# Sequence variants of a minibinder against a LuxR-family response regulator

The target is a two-component transcriptional response regulator of the LuxR family from Nocardioides, possibly just one domain of it. The binding site spans several helices and their neighboring loops, and the binder is a helical protein of 90 residues.

Target sequence: MSAASRPLRLVVVNDFPVVTAGVAALLEPYAQRVEVEQVVGDPSSTRQVDVLLLDTFGHPEPASRLTEVMTRTEAAVLVYGWADSQEQVEAALRLGAAGFLSKRVDAAAIVEAVEAAASGRPVPVTSVPQAGGAMAAWPGQDVGLTPRESEVLSLIVSGMSNQDIADRIYLSINSVKTYIRSAYRKMGVTSRSRAVLWGIEHGFHVDHPAASGRQPS

Starting binder: MTEEEEKEREGIIPETLHKDFLEYFKESYEKIKKSKDKEEKRRTFVNAFYAFLDFQHLYEKNGGDNASEKVKEAEKIVLKIAEEIVKAYK

A model of the two together, with the target as the first chain:
């Protein structure tokens, strides 16, 4: 192992330049480990690139795009997307992607995925670092959210409908609505999209494995 | 059941989604222009970036055209934010 090895070179391949700019800003504190090269659209200049982060949002044929990108580079390819179904993740891996990285992960998870992909180690499908230090703490506690309200808000931020939430955490839809009304009042928001935005600013956008583990308080 | 209650059951309304997110991006831009703190600017942009990713996803999931003018409009604002960050580091 070499001391002070150079940062890994990450190229973001996308149709929206804001994705490259956003990833670069997100990873700026990790510049000693991963350097983002801001090349948009054309992977033909990817020599000496360790990892490609491929965003196919809006592309009519995402699998074809992944295949095309993989034939043009020697770099490991991570798909950067939404893991809305396991079938989507599995399809990308079958086509040869080194991993599938959720857009809901934080900077640390991206860096770890890039490092794993570059070294040929397994890339976790979801890697959700736990915010805060105490097990009894939950997001939104400082504005009076209960653990249940915080859990419901996390699922709202992830894009679930009230029915999806009810099914996911085994509550009636009326109970979910009650938690939502109470949470919105405490947060000072009056619309679902504003609740999502509030959640992003307060750290709710990060995937939480405990929400899928059915951990009632 | 009112139309509002029905839409909350289904989750997201594309028109409200676009309006609220667009206002958020504009608010973020003004915040960055006024700020003198490089880390505050970076965090504000990072939050706007995550919000843009969510906007793309939620808009598409709720019937929005993923190549639409509305997604491109949102991107233009977030790119202006990104340009302000680059200026601050130079």
């Amino acid at each position: 192992m070499s001391a002070a090895s150079r940062p890994l070179r990450l190229v973001v391949v996308n149709d929206f330049p804001v994705v490259t700019a956003g990833v670069a800003a997100l990873l700026e504190p990790y510049a000693q480990r991963v350097e983002v090269e801001q090349v948009v659209g054309d992977p033909s200049s990817t020599r000496q690139v360790d990892v490609l982060l491929l965003d196919t949002f809006g592309h009519p044929e995402p699998a074809s795009r992944l295949t095309e990108v993989m034939t043009r580079t020697e770099a490991a390819v991570l798909v950067y997307g939404w893991a809305d179904s396991q079938e989507q993740v599995e399809a990308a891996l079958r086509l040869g992607a080194a991993g599938f990285l959720s857009k809901r992960v934080d900077a640390a998870a991206i860096v770890e995925a890039v490092e794993a992909a570059a070294s040929g180690r397994p890339v976790p499908v979801t890697s959700v670092p736990q915010a805060g230090g105490a097990m009894a703490a939950w997001p939104g506690q400082d504005v009076g959210l209960t653990p249940r309200e915080s859990e419901v808000l996390s699922l709202i931020v992830s894009g679930m409908s009230n029915q999806d939430i009810a099914d996911r955490i085994y509550l009636s839809i009326n109970s979910v609505k009650t938690y939502i009304r109470s949470a919105y009042r405490k947060m000072g928001v009056t619309s679902r999209s504003r609740a999502v935005l509030w959640g992003i600013e307060h750290g709710f956008h990060v995937d939480h494995p405990a929400a899928s583990g059915r951990q009632p308080s | 059941m009112t139309e509002e209650e029905e839409k909350e059951r289904e989750g997201i309304i594309p028109e409200t989604l676009h309006k609220d997110f667009l206002e958020y991006f504009k608010e973020s831009y003004e915040k960055i222009k006024k700020s003198k703190d490089k880390e505050e600017k970076r965090r504000t942009f990072v939050n706007a970036f995550y919000a843009f990713l969510d906007f793309q996803h939620l808009y598409e999931k709720n019937g929005g055209d993923n190549a639409s003018e509305k997604v491109k409009e949102a991107e233009k604002i977030v790119l202006k934010i990104a340009e302000e960050i680059v200026k601050a580091y130079k």

At the start, binder helix 3 lies across the target helix carrying Val18, Val19, Gly22 and Leu26, and extends to target Phe57 and Trp82. Binder helix 4 runs alongside, while helix 2 meets target Ser193 and Val196. All structures and binding effects here are computed, and none has been tested experimentally.

## Mutant 1: Gly11→Gln

Gly11→Gln is predicted to improve binding over the start. In the binder loop after helix 1, glycine grazes target Ser161, while glutamine brushes target Arg192. More happens nearby: binder Glu8 gains a backbone hydrogen bond with target Arg192, and binder Arg9 settles against target Ile180. The benefit may therefore be indirect, with a less flexible loop positioning the end of helix 1. This mutant becomes the running best.

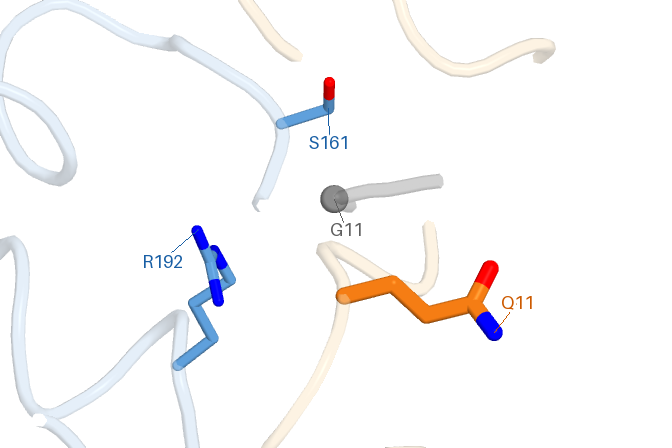
Gly11→Gln, with the old residue in gray, the new side chain in orange, and target Ser161 and Arg192 in blue. Here and below, any dashes link polar atoms that lie close in one sampled model; the discussion ignores those that don't recur across predictions.

## Mutant 2: Arg9→Gln

Predicted binding is about the same with Arg9→Gln. The arginine, in binder helix 1, rests against target Ile180, Arg181 and Tyr184, putting like charges close together. Glutamine gives up that packing but hydrogen-bonds to the backbone of target Thr190 and, through its own backbone, to target Asn162 and Arg192. Gains and losses plausibly cancel, and Arg9 stays.

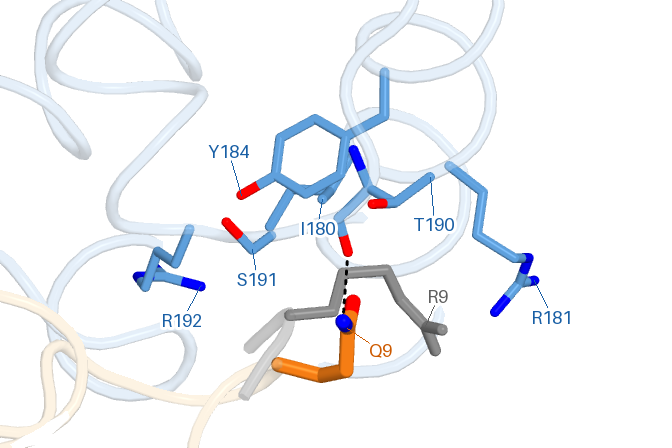
Arg9→Gln beside target Ile180, Arg181, Tyr184, Thr190 and Arg192.

## Mutant 3: Val46→Trp and Asp54→Trp

Together, Val46→Trp and Asp54→Trp leave predicted binding essentially unchanged. Both lie in binder helix 3. Trp46 makes fuller contact with target Leu26 than valine does. Trp54 loses the aspartate's salt bridge to target Arg104 but spreads over target Trp82, Val157, Ile200 and His205. Binder Arg42 meanwhile lets go of target Ala25 and Pro29, so the added packing may only repay what is lost. Neither mutation is kept.

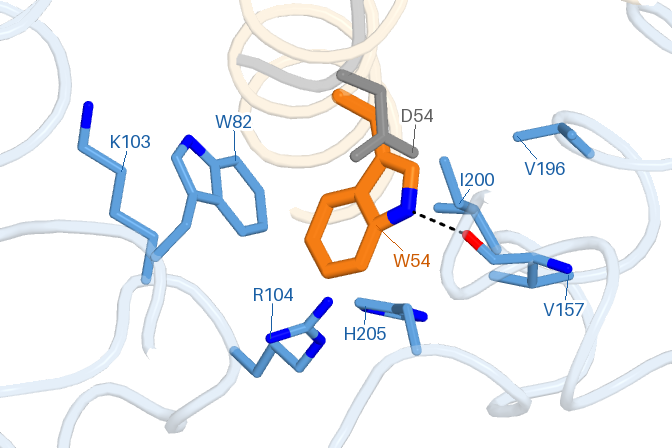
Asp54→Trp among target Trp82, Arg104, Val157, Ile200 and His205.

## Mutant 4: Arg9→Pro

Arg9→Pro is predicted to impair binding. The arginine's packing and its backbone hydrogen bond to target Tyr184 disappear, and proline finds no lasting partner. Binder Glu8 and Glu10 also lose contacts. Since glutamine is tolerated here, the likely problem is the backbone: proline has no amide hydrogen and restricts the shape of helix 1. The running best stands.

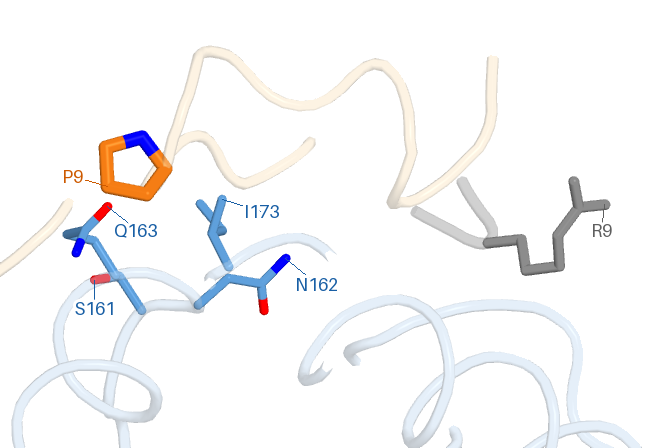
Arg9→Pro, with the old binder overlaid on the new pose, near target Ser161, Asn162, Gln163 and Ile173.

## Mutant 5: Phe49→Met

Phe49→Met is predicted to impair binding severely. From the middle of binder helix 3, the phenyl ring covers target Val19, Gly22 and Val23, where glycine leaves room for a close approach. Methionine instead meets target Val18 and Val19. The binder repositions, and its distant Arg9 comes away from target Ile180 and Arg181. The penalty may reflect this particular rearrangement as much as the missing ring. Phe49 stays.

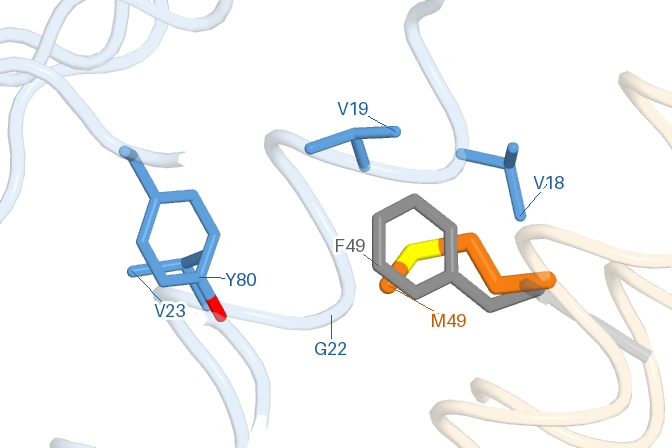
Phe49→Met with target Val18, Val19, Gly22, Val23 and Tyr80.

## Mutant 6: Phe45→Asn and Ala82→Leu

Combining Phe45→Asn with Ala82→Leu makes little difference to predicted binding. In binder helix 3, Phe45 covers target Gly22 and Ala25, whereas asparagine only skims Ala25. In helix 4, Leu82 keeps the alanine's contact with target Ala21 and extends to Gly22. Leucine may fill some of the vacated space, but neither mutation is tried alone. The pair is set aside.

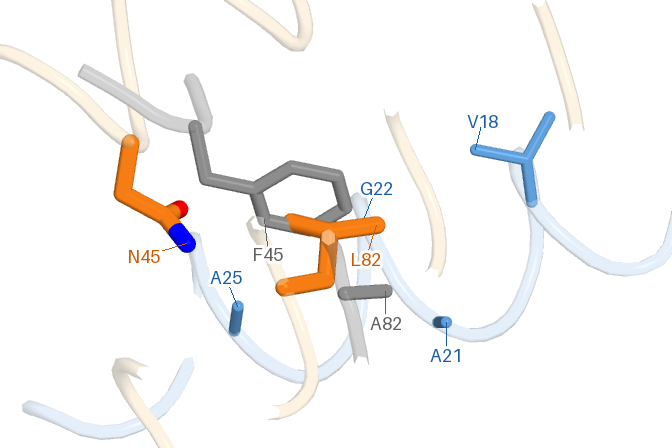
Phe45→Asn and Ala82→Leu facing target Val18, Ala21, Gly22 and Ala25.

## Mutant 7: Phe52→Tyr

Adding a hydroxyl through Phe52→Tyr is predicted to impair binding. Either ring, projecting from binder helix 3, lies against target Val18. Elsewhere, binder Leu17 and Asn47 lose touch with target Ser193 and Glu201, respectively. The hydroxyl may be awkward to accommodate, but the local contacts do not explain the result. The mutation is dropped.

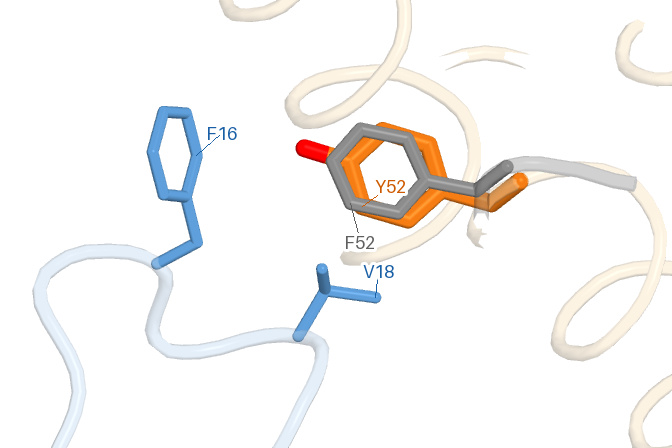
Phe52→Tyr next to target Phe16 and Val18.

## Mutant 8: Asp20→Trp and Leu53→Ile

Predicted binding holds level with Asp20→Trp and Leu53→Ile. Asp20, in binder helix 2, hydrogen-bonds to target Ser191 and Ser193 and forms a salt bridge with Arg194. Tryptophan exchanges these for packing against target Gly159, Arg192 and Val196, and the binder sits differently. Ile53, in helix 3, preserves the leucine's contacts with target Trp82 and Lys103, as suits an aliphatic side chain of equal size. Neither is carried forward.

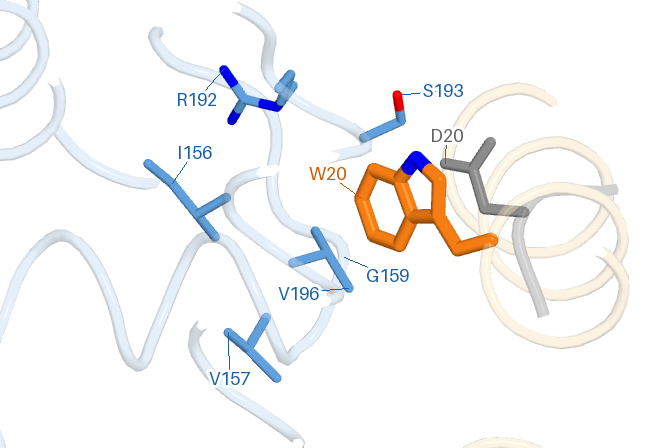
Asp20→Trp, with the old binder superimposed on the new pose, near target Gly159, Arg192, Ser193 and Val196.

## Mutant 9: Val46→Ala and Glu75→Asp

Val46→Ala and Glu75→Asp have no clear effect on predicted binding. Binder position 46 only grazes target Leu26 with either residue. In helix 4, Glu75 lies along target Phe16 and Val18, which the shorter aspartate scarcely reaches. Neither side chain appears to bear much of the load, and the running best is unchanged.

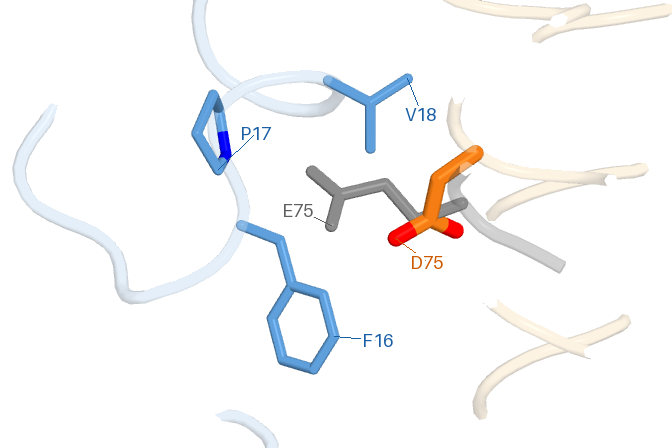
Glu75→Asp beside target Phe16, Pro17 and Val18.

## Mutant 10: Glu8→Tyr and Phe49→Val

With Glu8→Tyr and Phe49→Val, binding is predicted to stay about the same. Binder position 8 loses its backbone hydrogen bond to target Arg192, and Val49 retains only target Gly22 from the ring's footprint. The binder moves, bringing its Phe52 and Leu53 onto target Val19. These neighbors may compensate, although the paired mutation obscures why valine fares so differently from methionine. The pair is not adopted.

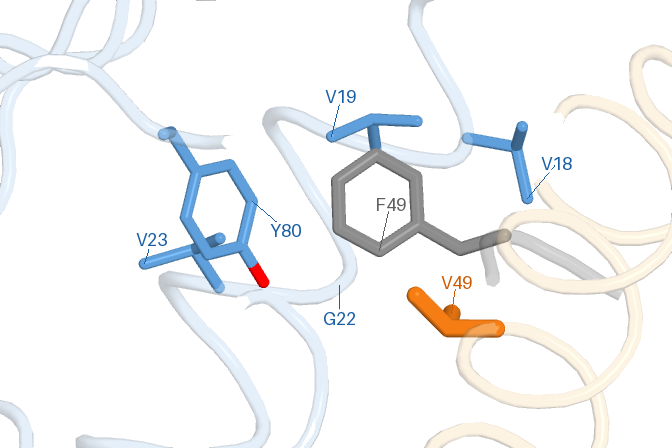
Phe49→Val with target Val18, Val19, Gly22 and Val23.

## Mutant 11: Arg9→Met and His57→Gly

Arg9→Met with His57→Gly is roughly neutral for predicted binding. Met9 stays against target Arg181 and Tyr184 without charge repulsion and still makes backbone hydrogen bonds, while binder Glu6 and Glu10 gain salt bridges to target Arg181. In helix 3, Gly57 loses the histidine's hydrogen bond to target Asp84 and most of its contact with target Trp82. Better electrostatics could be offsetting that loss. Neither mutation is retained.

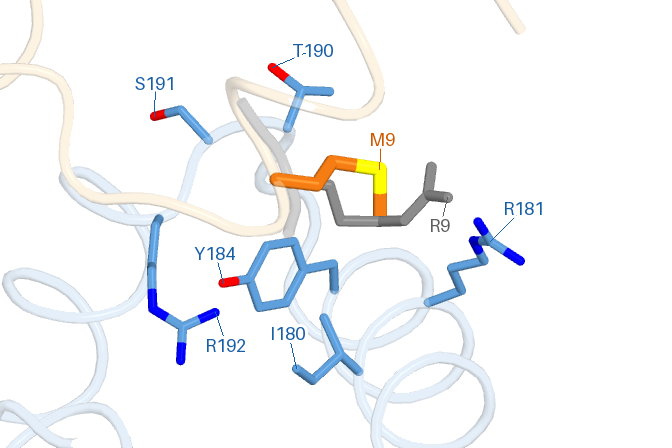
Arg9→Met near target Ile180, Arg181, Tyr184 and Arg192.

## Mutant 12: Asp20→Leu and Arg42→Val

Little changes in predicted binding after Asp20→Leu and Arg42→Val. Leu20 still touches target Ser193 and Arg194 but cannot reproduce the aspartate's polar bonds. In binder helix 3, Val42 falls short of the target, where arginine hydrogen-bonds to the Ala25 backbone and meets Pro29. Such polar contacts may add little net benefit, because water competes for them. The running best stays.

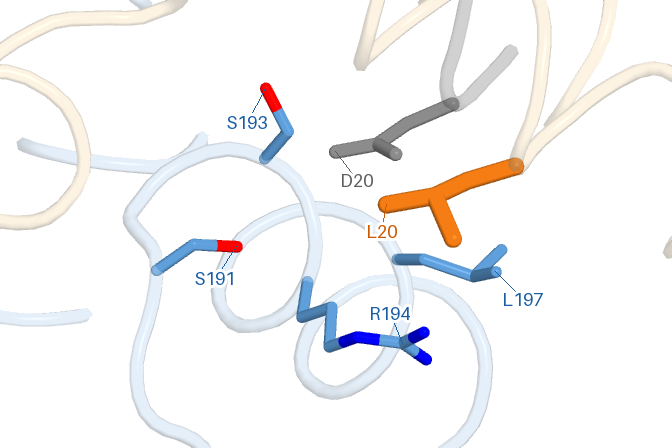
Asp20→Leu alongside target Ser191, Ser193, Arg194 and Leu197.

## Mutant 13: Ile12→Tyr and His57→Ser

The combination of Ile12→Tyr and His57→Ser is predicted to impair binding. In the binder loop, Tyr12 keeps the isoleucine's contact with target Arg192, reaches Val196, and hydrogen-bonds to Arg192 and the Ile156 backbone. Ser57 still meets target Trp82 but loses the bond to Asp84, and binder Arg9 leaves target Ile180 and Arg181. The tolerance of Gly57 in mutant 11 casts some suspicion on the tyrosine, but neither mutation is isolated. Both are discarded.

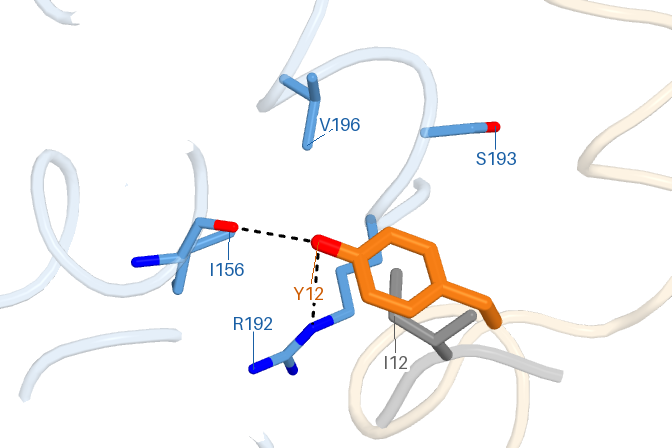
Ile12→Tyr with target Ile156, Arg192, Ser193 and Val196.

## Mutant 14: Leu53→Trp

Leu53→Trp is predicted to impair binding. Tryptophan keeps the leucine's contacts with target Trp82 and Lys103, adds target Val19 and Tyr80, and hydrogen-bonds to Tyr80. At binder helix 1, however, contacts rearrange and Arg9 loses target Ile180. A bulky ring may fit here only at some cost to the wider interface, so Leu53 remains.

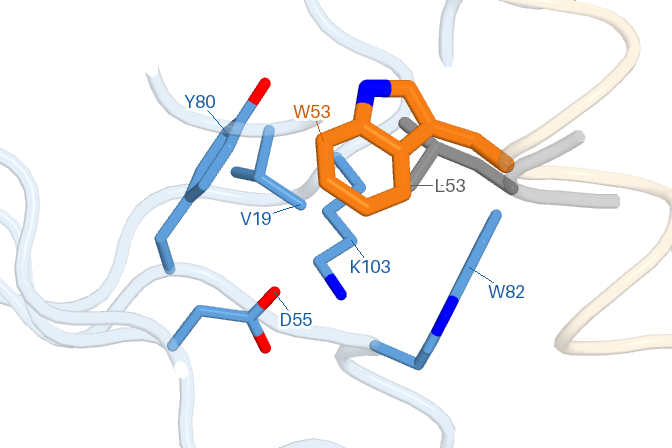
Leu53→Trp among target Val19, Tyr80, Trp82 and Lys103.

## Mutant 15: Asp54→Ile and Asn66→Leu

Together, Asp54→Ile and Asn66→Leu are predicted to improve binding. Ile54 gives up the salt bridge to target Arg104, keeps target Ile200 and adds His205. In the binder loop after helix 3, Asn66 has no consistent partner, whereas leucine reaches target Phe57. Binder Phe21 also gains target Ile200.

Burying more nonpolar surface is a plausible explanation, though the credit cannot be divided, and the larger Trp54 brings no gain in mutant 3. Both mutations join Gln11 in the new running best.

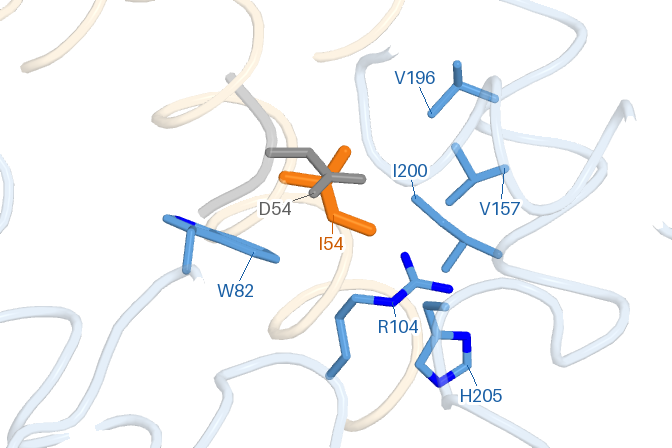
Asp54→Ile with target Trp82, Arg104, Ile200 and His205.

## Mutant 16: Phe52→Asn

Against the updated running best, Phe52→Asn leaves predicted binding much the same. Asparagine makes only glancing contact with target Val18, where the ring sits snugly. Binder Phe49 loses target Val19, while binder Gln56 gains target Phe16. The ring seems dispensable in this background, so polarity alone is unlikely to explain the tyrosine result. Phe52 is kept.

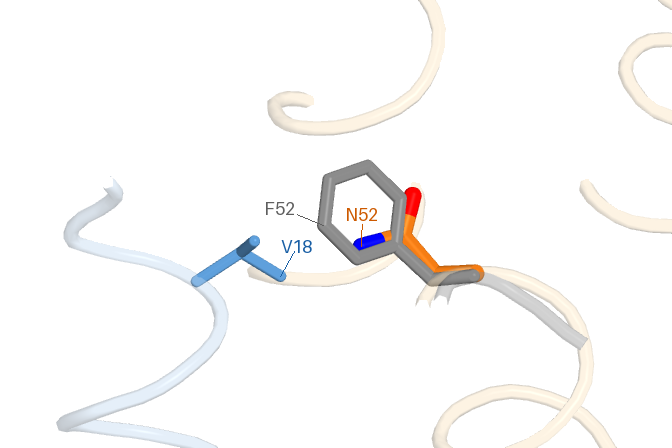
Phe52→Asn next to target Val18.

## Mutant 17: Leu53→Tyr

Leu53→Tyr is predicted to impair binding. Like tryptophan, tyrosine keeps target Trp82 and Lys103, reaches Val19 and hydrogen-bonds to Tyr80. Far away, binder Tyr89 loses target Pro29. Both aromatics add local contacts yet fare worse, which suggests that this spot suits a compact aliphatic side chain. The mutation is not kept.

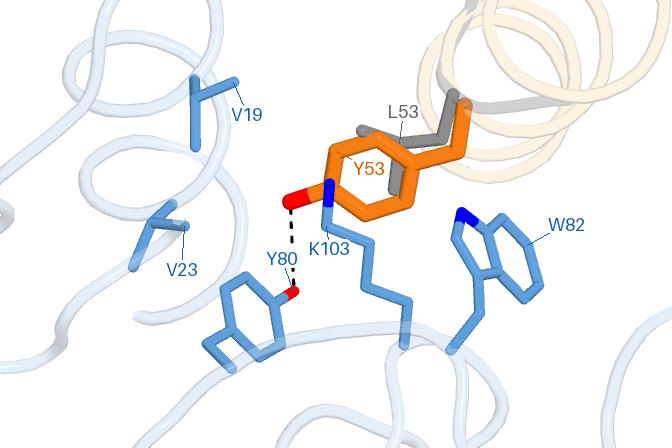
Leu53→Tyr among target Val19, Val23, Tyr80, Trp82 and Lys103.

## What this target wants from a binder

The best design overall is mutant 15, carrying Gly11→Gln, Asp54→Ile and Asn66→Leu. Together they are predicted to improve binding greatly over the start, and the interface is modeled with confidence.

Final binder: MTEEEEKEREQIIPETLHKDFLEYFKESYEKIKKSKDKEEKRRTFVNAFYAFLIFQHLYEKNGGDLASEKVKEAEKIVLKIAEEIVKAYK

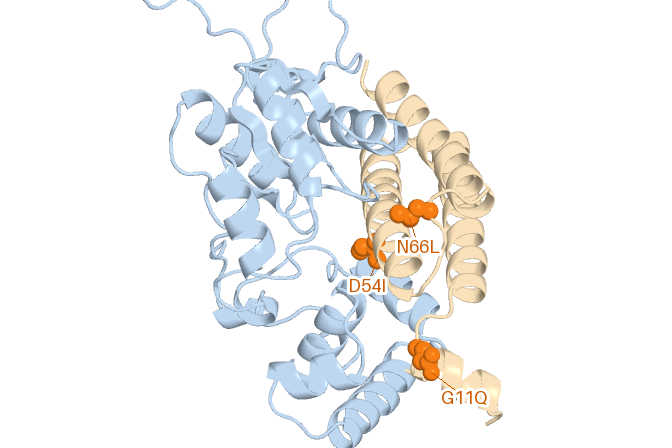
The whole final complex, with the target in pale blue, the binder in pale orange, and side chains that differ from the start as orange spheres.

The predictions favor a largely hydrophobic center on binder helix 3, with Phe49 over target Val19, Gly22 and Val23, and a leucine-sized residue at 53 against target Trp82 and Lys103. They also favor extending that surface with the pair Ile54 and Leu66, which cover target Ile200, His205 and Phe57. Near target Arg192, they prefer glutamine to glycine at binder position 11, along with a residue at 9 that permits backbone hydrogen bonds.

Binder positions 20, 42, 45, 46 and 75 look more permissive, although all are varied only in pairs. The predictions argue against proline at 9, methionine at 49, tyrosine at 52, tryptophan or tyrosine at 53, and Tyr12 combined with Ser57. Above all, they favor side chains that fit the interface as a whole over those that merely add local contacts.